# A Nanobody at the Active-Site Face of Thioredoxin

The surface covered by this nanobody lies around the active site of thioredoxin, a small redox protein. It includes a loop with an exposed tryptophan and a cysteine, a proline in the adjoining helix, and a neighbouring loop that displays arginine, serine and isoleucine.

Target sequence: MSAGGNCGACKQPLWPDQVLELTDQSFAAHTGRSDLPVLVDFWASWCGPCKMMAPQFEQAAKDWRGKVRFAKLNTEQAQGPASQFGIRSIPTMILFQNGREVARQSGAMNQAQISQWLQSKGIR

Starting nanobody sequence: DVQLVESGGGLVQPGGSLRLSCAASESILSDYDVAWYRQGPGEQRELVAVIMIDGLTHYADSVKGRFTISRDNAKNMVYLLMSNLRPEDTAVYYCNRAFGGPWGQGTQVTVSS

Structure prediction before any mutation:
Amino acid sequence: MSAGGNCGACKQPLWPDQVLELTDQSFAAHTGRSDLPVLVDFWASWCGPCKMMAPQFEQAAKDWRGKVRFAKLNTEQAQGPASQFGIRSIPTMILFQNGREVARQSGAMNQAQISQWLQSKGIR
Amino acid sequence: DVQLVESGGGLVQPGGSLRLSCAASESILSDYDVAWYRQGPGEQRELVAVIMIDGLTHYADSVKGRFTISRDNAKNMVYLLMSNLRPEDTAVYYCNRAFGGPWGQGTQVTVSS
Repeated sequence: MSAGGNCGACKQPLWPDQVLELTDQSFAAHTGRSDLPVLVDFWASWCGPCKMMAPQFEQAAKDWRGKVRFAKLNTEQAQGPASQFGIRSIPTMILFQNGREVARQSGAMNQAQISQWLQSKGIR
Repeated sequence: DVQLVESGGGLVQPGGSLRLSCAASESILSDYDVAWYRQGPGEQRELVAVIMIDGLTHYADSVKGRFTISRDNAKNMVYLLMSNLRPEDTAVYYCNRAFGGPWGQGTQVTVSS
């Protein structure tokens, strides 16, 4: 795979330090074909705690660059994955490894809590 | 999966009130963010109100100040109290988990003079 560019086979950005926006169409590629663990934030525009968490999630993405891919899914615009994974409340983060869900956490978390949570799941 | 059943619709005059009810058949609704939606004639389904598991609420601008969503965990019910109804509130109203799931048949609200 090319360093610093898009993966030729998966057509996804490599090693982003930003939170990627997922859609119904792109979700499977990012979560199922990623060479890194993928942490997905399920959110909605009507959700105050989601909006409070968003900048914390973005900072955590920078902290974990190259180690975890951070993504978000707007449940208003992309309803398929939220239903598929049985989301009950938001914000909810789901950690995917090797194409499969390995952990989830409901409720808003700050930057330090996100890092501690990832460490508790064996990341780094 | 959670099955939700809507009730409480009917015919009302402008300015009237109705309370819609949302009951779960299998699961405790307190574990879910729950929303009311509506679909008017020839329109797409739109979000009306949300109640989150922590009790926070959100309302569409078109109903803010007139509608109140609430939750009664003891009865496993979510309600939509609609006040000062207008003809444009005419729609089939649906409740659902805020993140999808099967849609029920809904409950018709008709506001006409």

Residues are numbered sequentially along each chain, not by an antibody scheme. All structures and binding effects described here came from computation rather than experiment. Each trial was built on, and compared with, the best design so far, called the reference.

## CDR1 and the arginine loop

Trial 1 changed the binder's Tyr32 to Asp and Asp33 to Tyr. Tyr32 had rested against the target's Arg88. Asp33 had touched the target's Trp46 and Ser89, shared a backbone-to-backbone hydrogen bond with Arg88, and hydrogen-bonded to the backbone of Ile90. The pair was predicted to weaken binding greatly. The complex could not be modelled with confidence, so the new contacts were unknown. A bulky ring may have been a poor substitute for the small, polar Asp33, but neither change could be blamed separately.

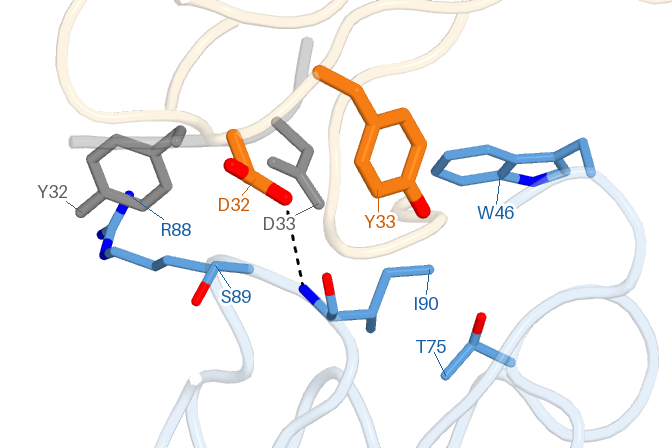
Tyr32 to Asp and Asp33 to Tyr near the target's Trp46, Thr75, Arg88, Ser89 and Ile90, with old side chains in gray, new ones in orange and target residues in blue. Each close-up shows one of several predicted models, with close polar atoms joined by dashes; some don't hold up in repeat predictions, and the text doesn't count them.

In trial 2, the binder's Tyr32 to Thr replaced only the ring lying against the target's Arg88. The change was predicted to be neutral. Threonine hardly reached the arginine, which suggested that the aromatic contact contributed little.

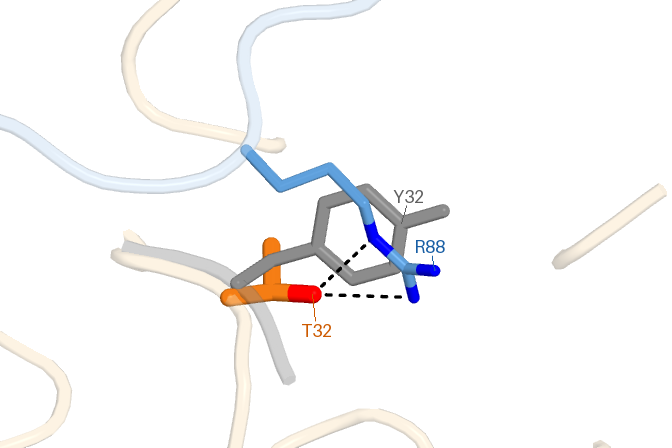
Tyr32 to Thr beside the target's Arg88.

## CDR2 and CDR3 around the active site

Trial 3 changed Leu56 to Lys in CDR2, where the leucine had lain against the target's Pro49. This design was expected to be a weaker binder. Lysine only grazed the proline. A proline ring offers a nonpolar surface, which a branched hydrocarbon probably covers better than a flexible chain whose charged tip prefers water.

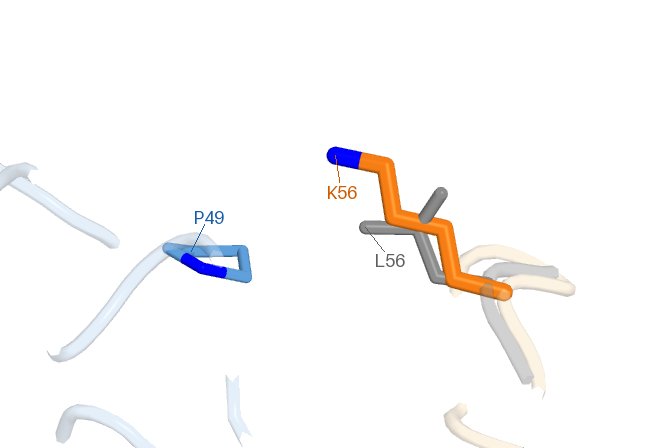
Leu56 to Lys beside the target's Pro49.

Trial 4 combined His58 to Tyr in CDR2 with Phe99 to Pro in CDR3. His58 had touched the target's Trp46, while Phe99 had contacted Trp46, Thr75 and the stretch from Ile87 to Ile90. Together the changes were predicted to be deleterious. Tyr58 still met Trp46, but Pro99 lay against only Thr75 and Ala82. The space vacated by the phenyl ring may have gone unfilled, and proline also restricts the backbone, although this trial did not separate the two changes.

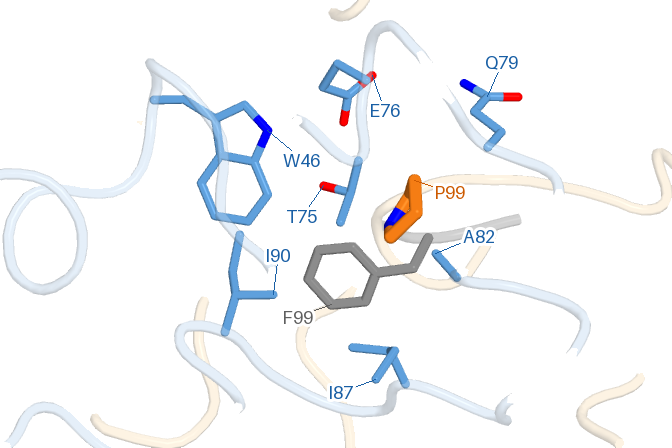
Phe99 to Pro among the target's Trp46, Thr75, Glu76, Gln79, Ala82, Ile87 and Ile90.

The binder's His58 to Met and Gly101 to Ser made up trial 5. The histidine had leaned on the target's Trp46, and the CDR3 glycine had just brushed Ser83. A much weaker binder was expected. Met58 retained contact with Trp46, Ser101 had no consistent partner, and the binder's Met52 lost touch with the target's Cys47. These modest shifts did not explain so large an effect. Position 58 may prefer a ring, or CDR3 may need a backbone shape that comes easily only to glycine.

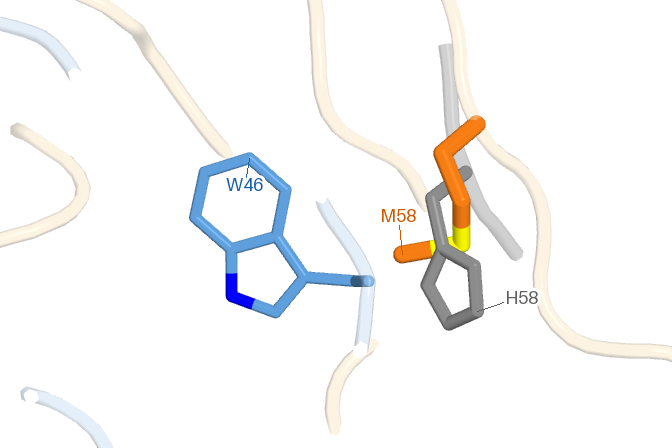
His58 to Met beside the target's Trp46.

## The backbone from Arg88 to Ile90 and its surroundings

Trial 6 changed the binder's Asp33 to Glu and Asp54 to Ile. Asp33 had hydrogen-bonded to the target backbone at Arg88 and Ile90, whereas Asp54, in CDR2, had scarcely touched Pro49. The combination was predicted to weaken binding. Glu33 kept the backbone pairing with Arg88 and the contacts with Trp46 and Ser89, but lost the bond to Ile90. Ile54 still made only marginal contact with Pro49. Glutamate's extra methylene plausibly carried the carboxylate out of position, though a cost from Ile54 could not be excluded.

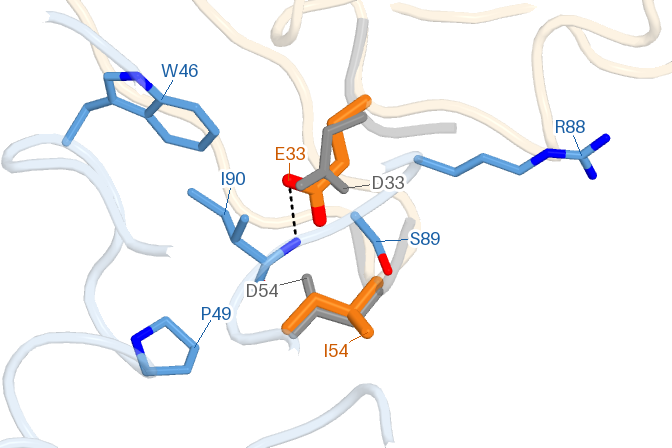
Asp33 to Glu and Asp54 to Ile, with the target's Trp46, Pro49, Arg88, Ser89 and Ile90.

In trial 7, Phe99 to Trp enlarged the binder's ring that sat among the target's Trp46, Thr75 and Ile87 to Ile90. The change was predicted to be deleterious. Trp99 kept all those partners and added Ala44, but the binder's Met52 came away from Cys47, and its Ala98 from Trp46. The indole probably crowded the site and displaced its neighbours. A residue can gain contacts while the interface as a whole fits less well.

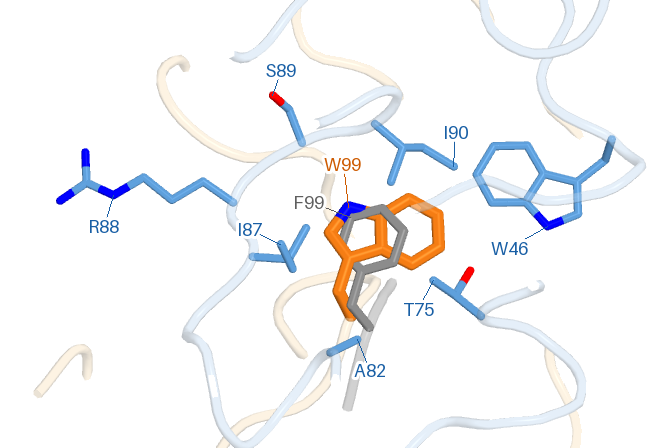
Phe99 to Trp among the target's Trp46, Thr75, Ala82, Ile87, Arg88, Ser89 and Ile90.

Trial 8 changed Asp31 to Ala, removing a CDR1 carboxylate that had formed a salt bridge with the target's Arg88. Predicted binding was essentially unchanged. Alanine made only glancing contact with the arginine. Salt bridges open to solvent often yield little because water serves both charges nearly as well, and that may have applied here.

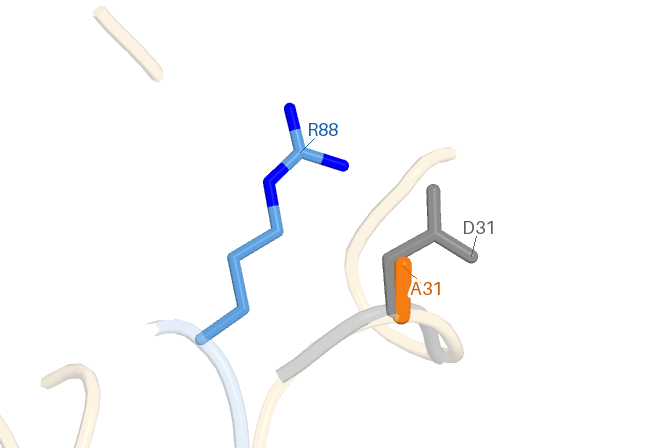
Asp31 to Ala beside the target's Arg88.

Trial 9 changed Met52 to Gln in CDR2, where methionine had contacted the target's Trp46, Cys47 and Pro49. This was predicted to strengthen binding, and the design became the reference. Gln52 stayed against Trp46 and formed a hydrogen bond to the backbone of Ile90. The contacts with Cys47 and Pro49 disappeared, and the binder's Ala98 loosened from Trp46. Glutamine has roughly the reach of methionine but ends in an amide, and satisfying a polar backbone group apparently outweighed the lost nonpolar contact.

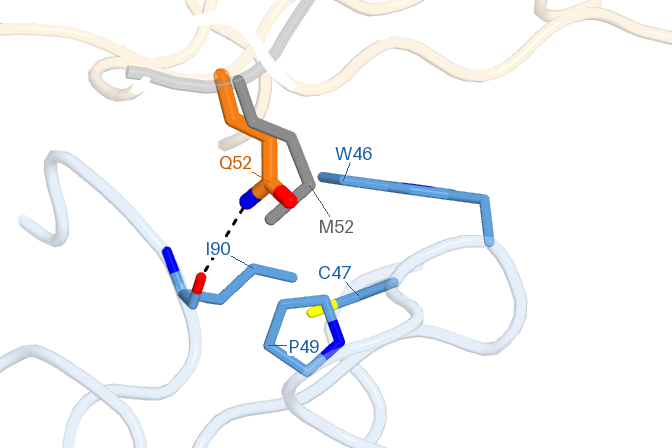
Met52 to Gln, with the target's Trp46, Cys47, Pro49 and Ile90.

## The rim and the CDR3 site

Trial 10 paired the binder's Asp31 to Glu with Leu56 to Ile, at the salt bridge to the target's Arg88 and the contact with Pro49, respectively. The pair was predicted to be neutral and was not retained. Both interactions persisted, and the binder's Ala98 regained contact with Trp46. Each replacement preserved the chemistry of the original, which likely explained the tolerance.

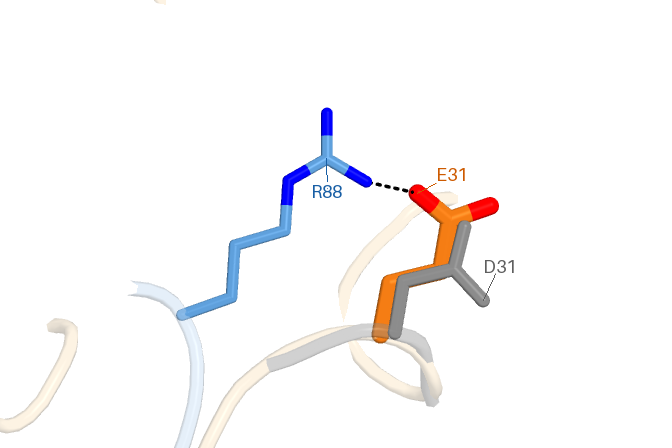
Asp31 to Glu beside the target's Arg88.

Trial 11 changed Ala98 to Ile and Phe99 to Val in CDR3. In the reference, Ala98 had only skimmed the target's Trp46, while Phe99 had spanned Trp46, Thr75 and Ile87 to Ile90. The result was expected to be a stronger binder, and both changes joined Gln52 in the new reference. Ile98 settled against Trp46 and Ile90, while Val99 met Thr75, Ala82, Ser83 and Ile87. The binder's His58 also gained a hydrogen bond to the backbone of Trp46.

The two branched side chains seemed to share out the phenylalanine's job. Isoleucine covered Trp46 and Ile90, which had lost their CDR3 partner at position 99 in the proline variant too, and valine reached the helix bearing Ala82 and Ser83. Neither change was tested alone, so the credit belonged to the pair.

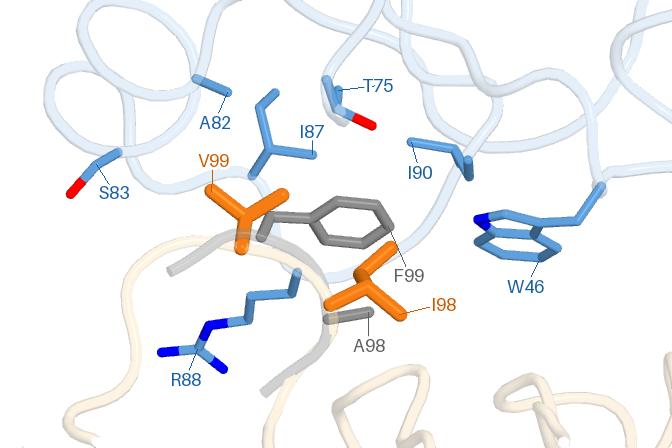
Ala98 to Ile and Phe99 to Val among the target's Trp46, Thr75, Ala82, Ser83, Ile87, Arg88 and Ile90.

Trial 12 tested the binder's Leu56 to Ile by itself, at the contact with the target's Pro49. No appreciable change in binding was predicted. Isoleucine covered the proline as leucine had. Taken with the lysine result, this suggested that nonpolar character mattered more than the exact branching.

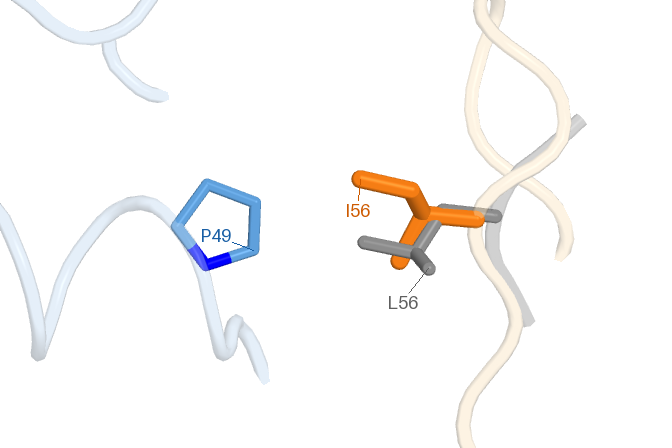
Leu56 to Ile beside the target's Pro49.

## CDR1 and CDR2 on either side of Trp46

Trial 13 changed the binder's Tyr32 to Glu and Gln52 to Leu. Tyr32 had lain against the target's Arg88, and Gln52 had touched Trp46 while bonding to the Ile90 backbone. These changes were predicted to be strongly deleterious. Glu32 stayed against Arg88 and formed a salt bridge with it, but the bridge from the binder's Asp31 disappeared, so one ion pair merely replaced another. Leu52 contacted Trp46 and Pro49 but had no polar group to offer Ile90. Losing that bond was a likely cost, in keeping with trial 9, although a third consecutive acid in CDR1 may also have been unfavorable.

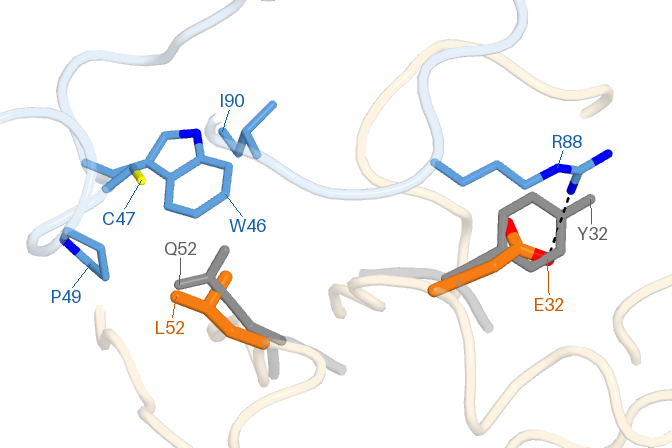
Tyr32 to Glu and Gln52 to Leu, with the target's Trp46, Cys47, Pro49, Arg88 and Ile90.

In trial 14, His58 to Tyr replaced a binder residue that by then both touched the target's Trp46 and bonded to its backbone. The change was predicted to be neutral. Tyrosine kept the contact but not the hydrogen bond, so either the bond was worth little or the larger ring compensated. This pointed to Pro99 as the likelier problem in trial 4, though the reference had since changed.

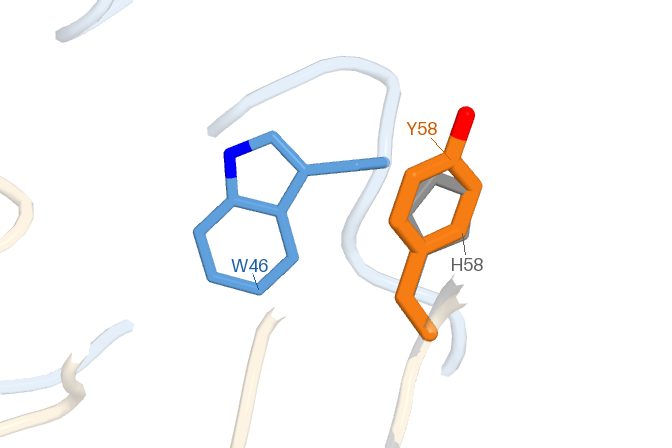
His58 to Tyr beside the target's Trp46.

Trial 15 combined the binder's Asp31 to Glu with His58 to Tyr, at the contacts with the target's Arg88 and Trp46, respectively. The design was expected to bind about as well as the reference. Glu31 maintained the salt bridge, and Tyr58 again lay against Trp46 without the backbone bond. The two tolerated changes appeared to offer nothing extra together.

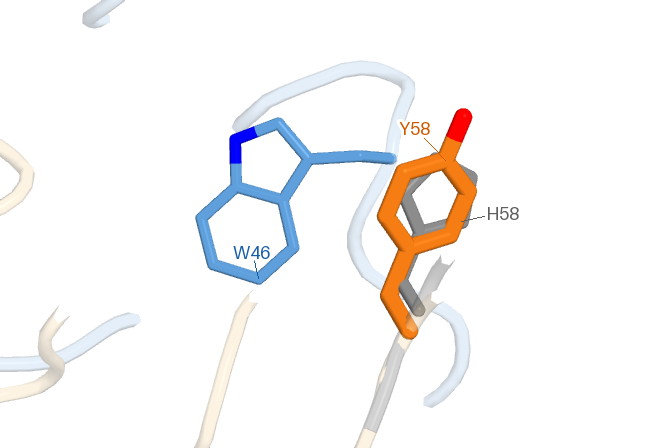
His58 to Tyr, shown again with the target's Trp46.

Trial 16 changed Val34 to Met, at a CDR1 position with no lasting target contact. Predicted binding stayed about the same. Methionine did not engage the target either, and the nanobody apparently accommodated it without disturbing the interface.

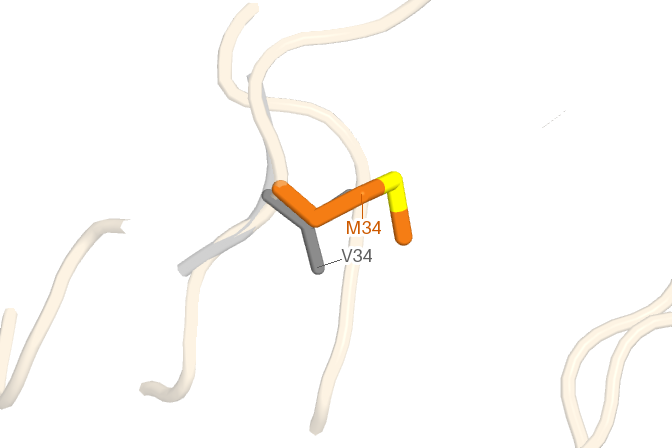
Val34 to Met, with no target residue close enough to be drawn.

## What the thioredoxin surface favors

The best design was the reference established in trial 11, carrying Met52 to Gln, Ala98 to Ile and Phe99 to Val. It was expected to be a much stronger binder than the starting nanobody, and its interface was modelled with confidence.

Final nanobody sequence: DVQLVESGGGLVQPGGSLRLSCAASESILSDYDVAWYRQGPGEQRELVAVIQIDGLTHYADSVKGRFTISRDNAKNMVYLLMSNLRPEDTAVYYCNRIVGGPWGQGTQVTVSS

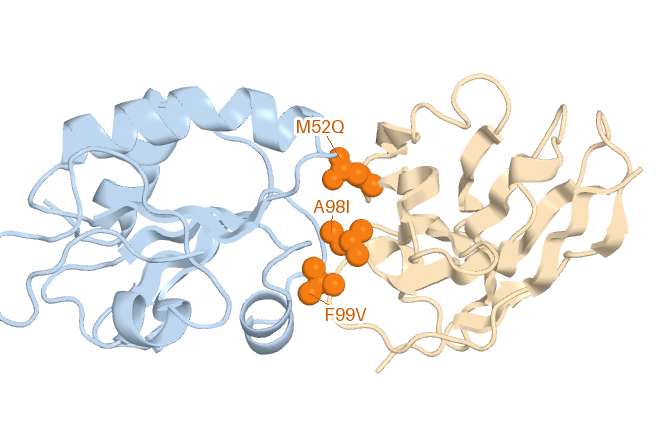
The final complex, with the target in pale blue, the binder in pale orange and the side chains that differ from the start as orange spheres.

The predictions favored a binder that surrounded the target's Trp46 and supplied polar partners to the backbone from Arg88 to Ile90. Binder Asp33 and Gln52 made those hydrogen bonds, and the amide at 52 was the only change shown to help by itself. Branched nonpolar residues at 98 and 99 were favored as a pair, covering the target from Trp46 and Ile90 across to Ala82 and Ser83. Binder Leu47 and Val50 also flanked Trp46, and Ile53 touched Ser89, but these were never varied. At the edge, binder position 56 suited leucine or isoleucine against Pro49, and position 58 accepted histidine or tyrosine against Trp46. The salt bridge from position 31 and the ring at 32 each appeared dispensable.

The predictions argued most directly against tryptophan at binder position 99 and lysine at 56. They also counselled caution with an acid at 32, larger residues at 33, isoleucine at 54, leucine at 52, methionine at 58, proline at 99 and serine at 101, although each of these was seen only alongside another change.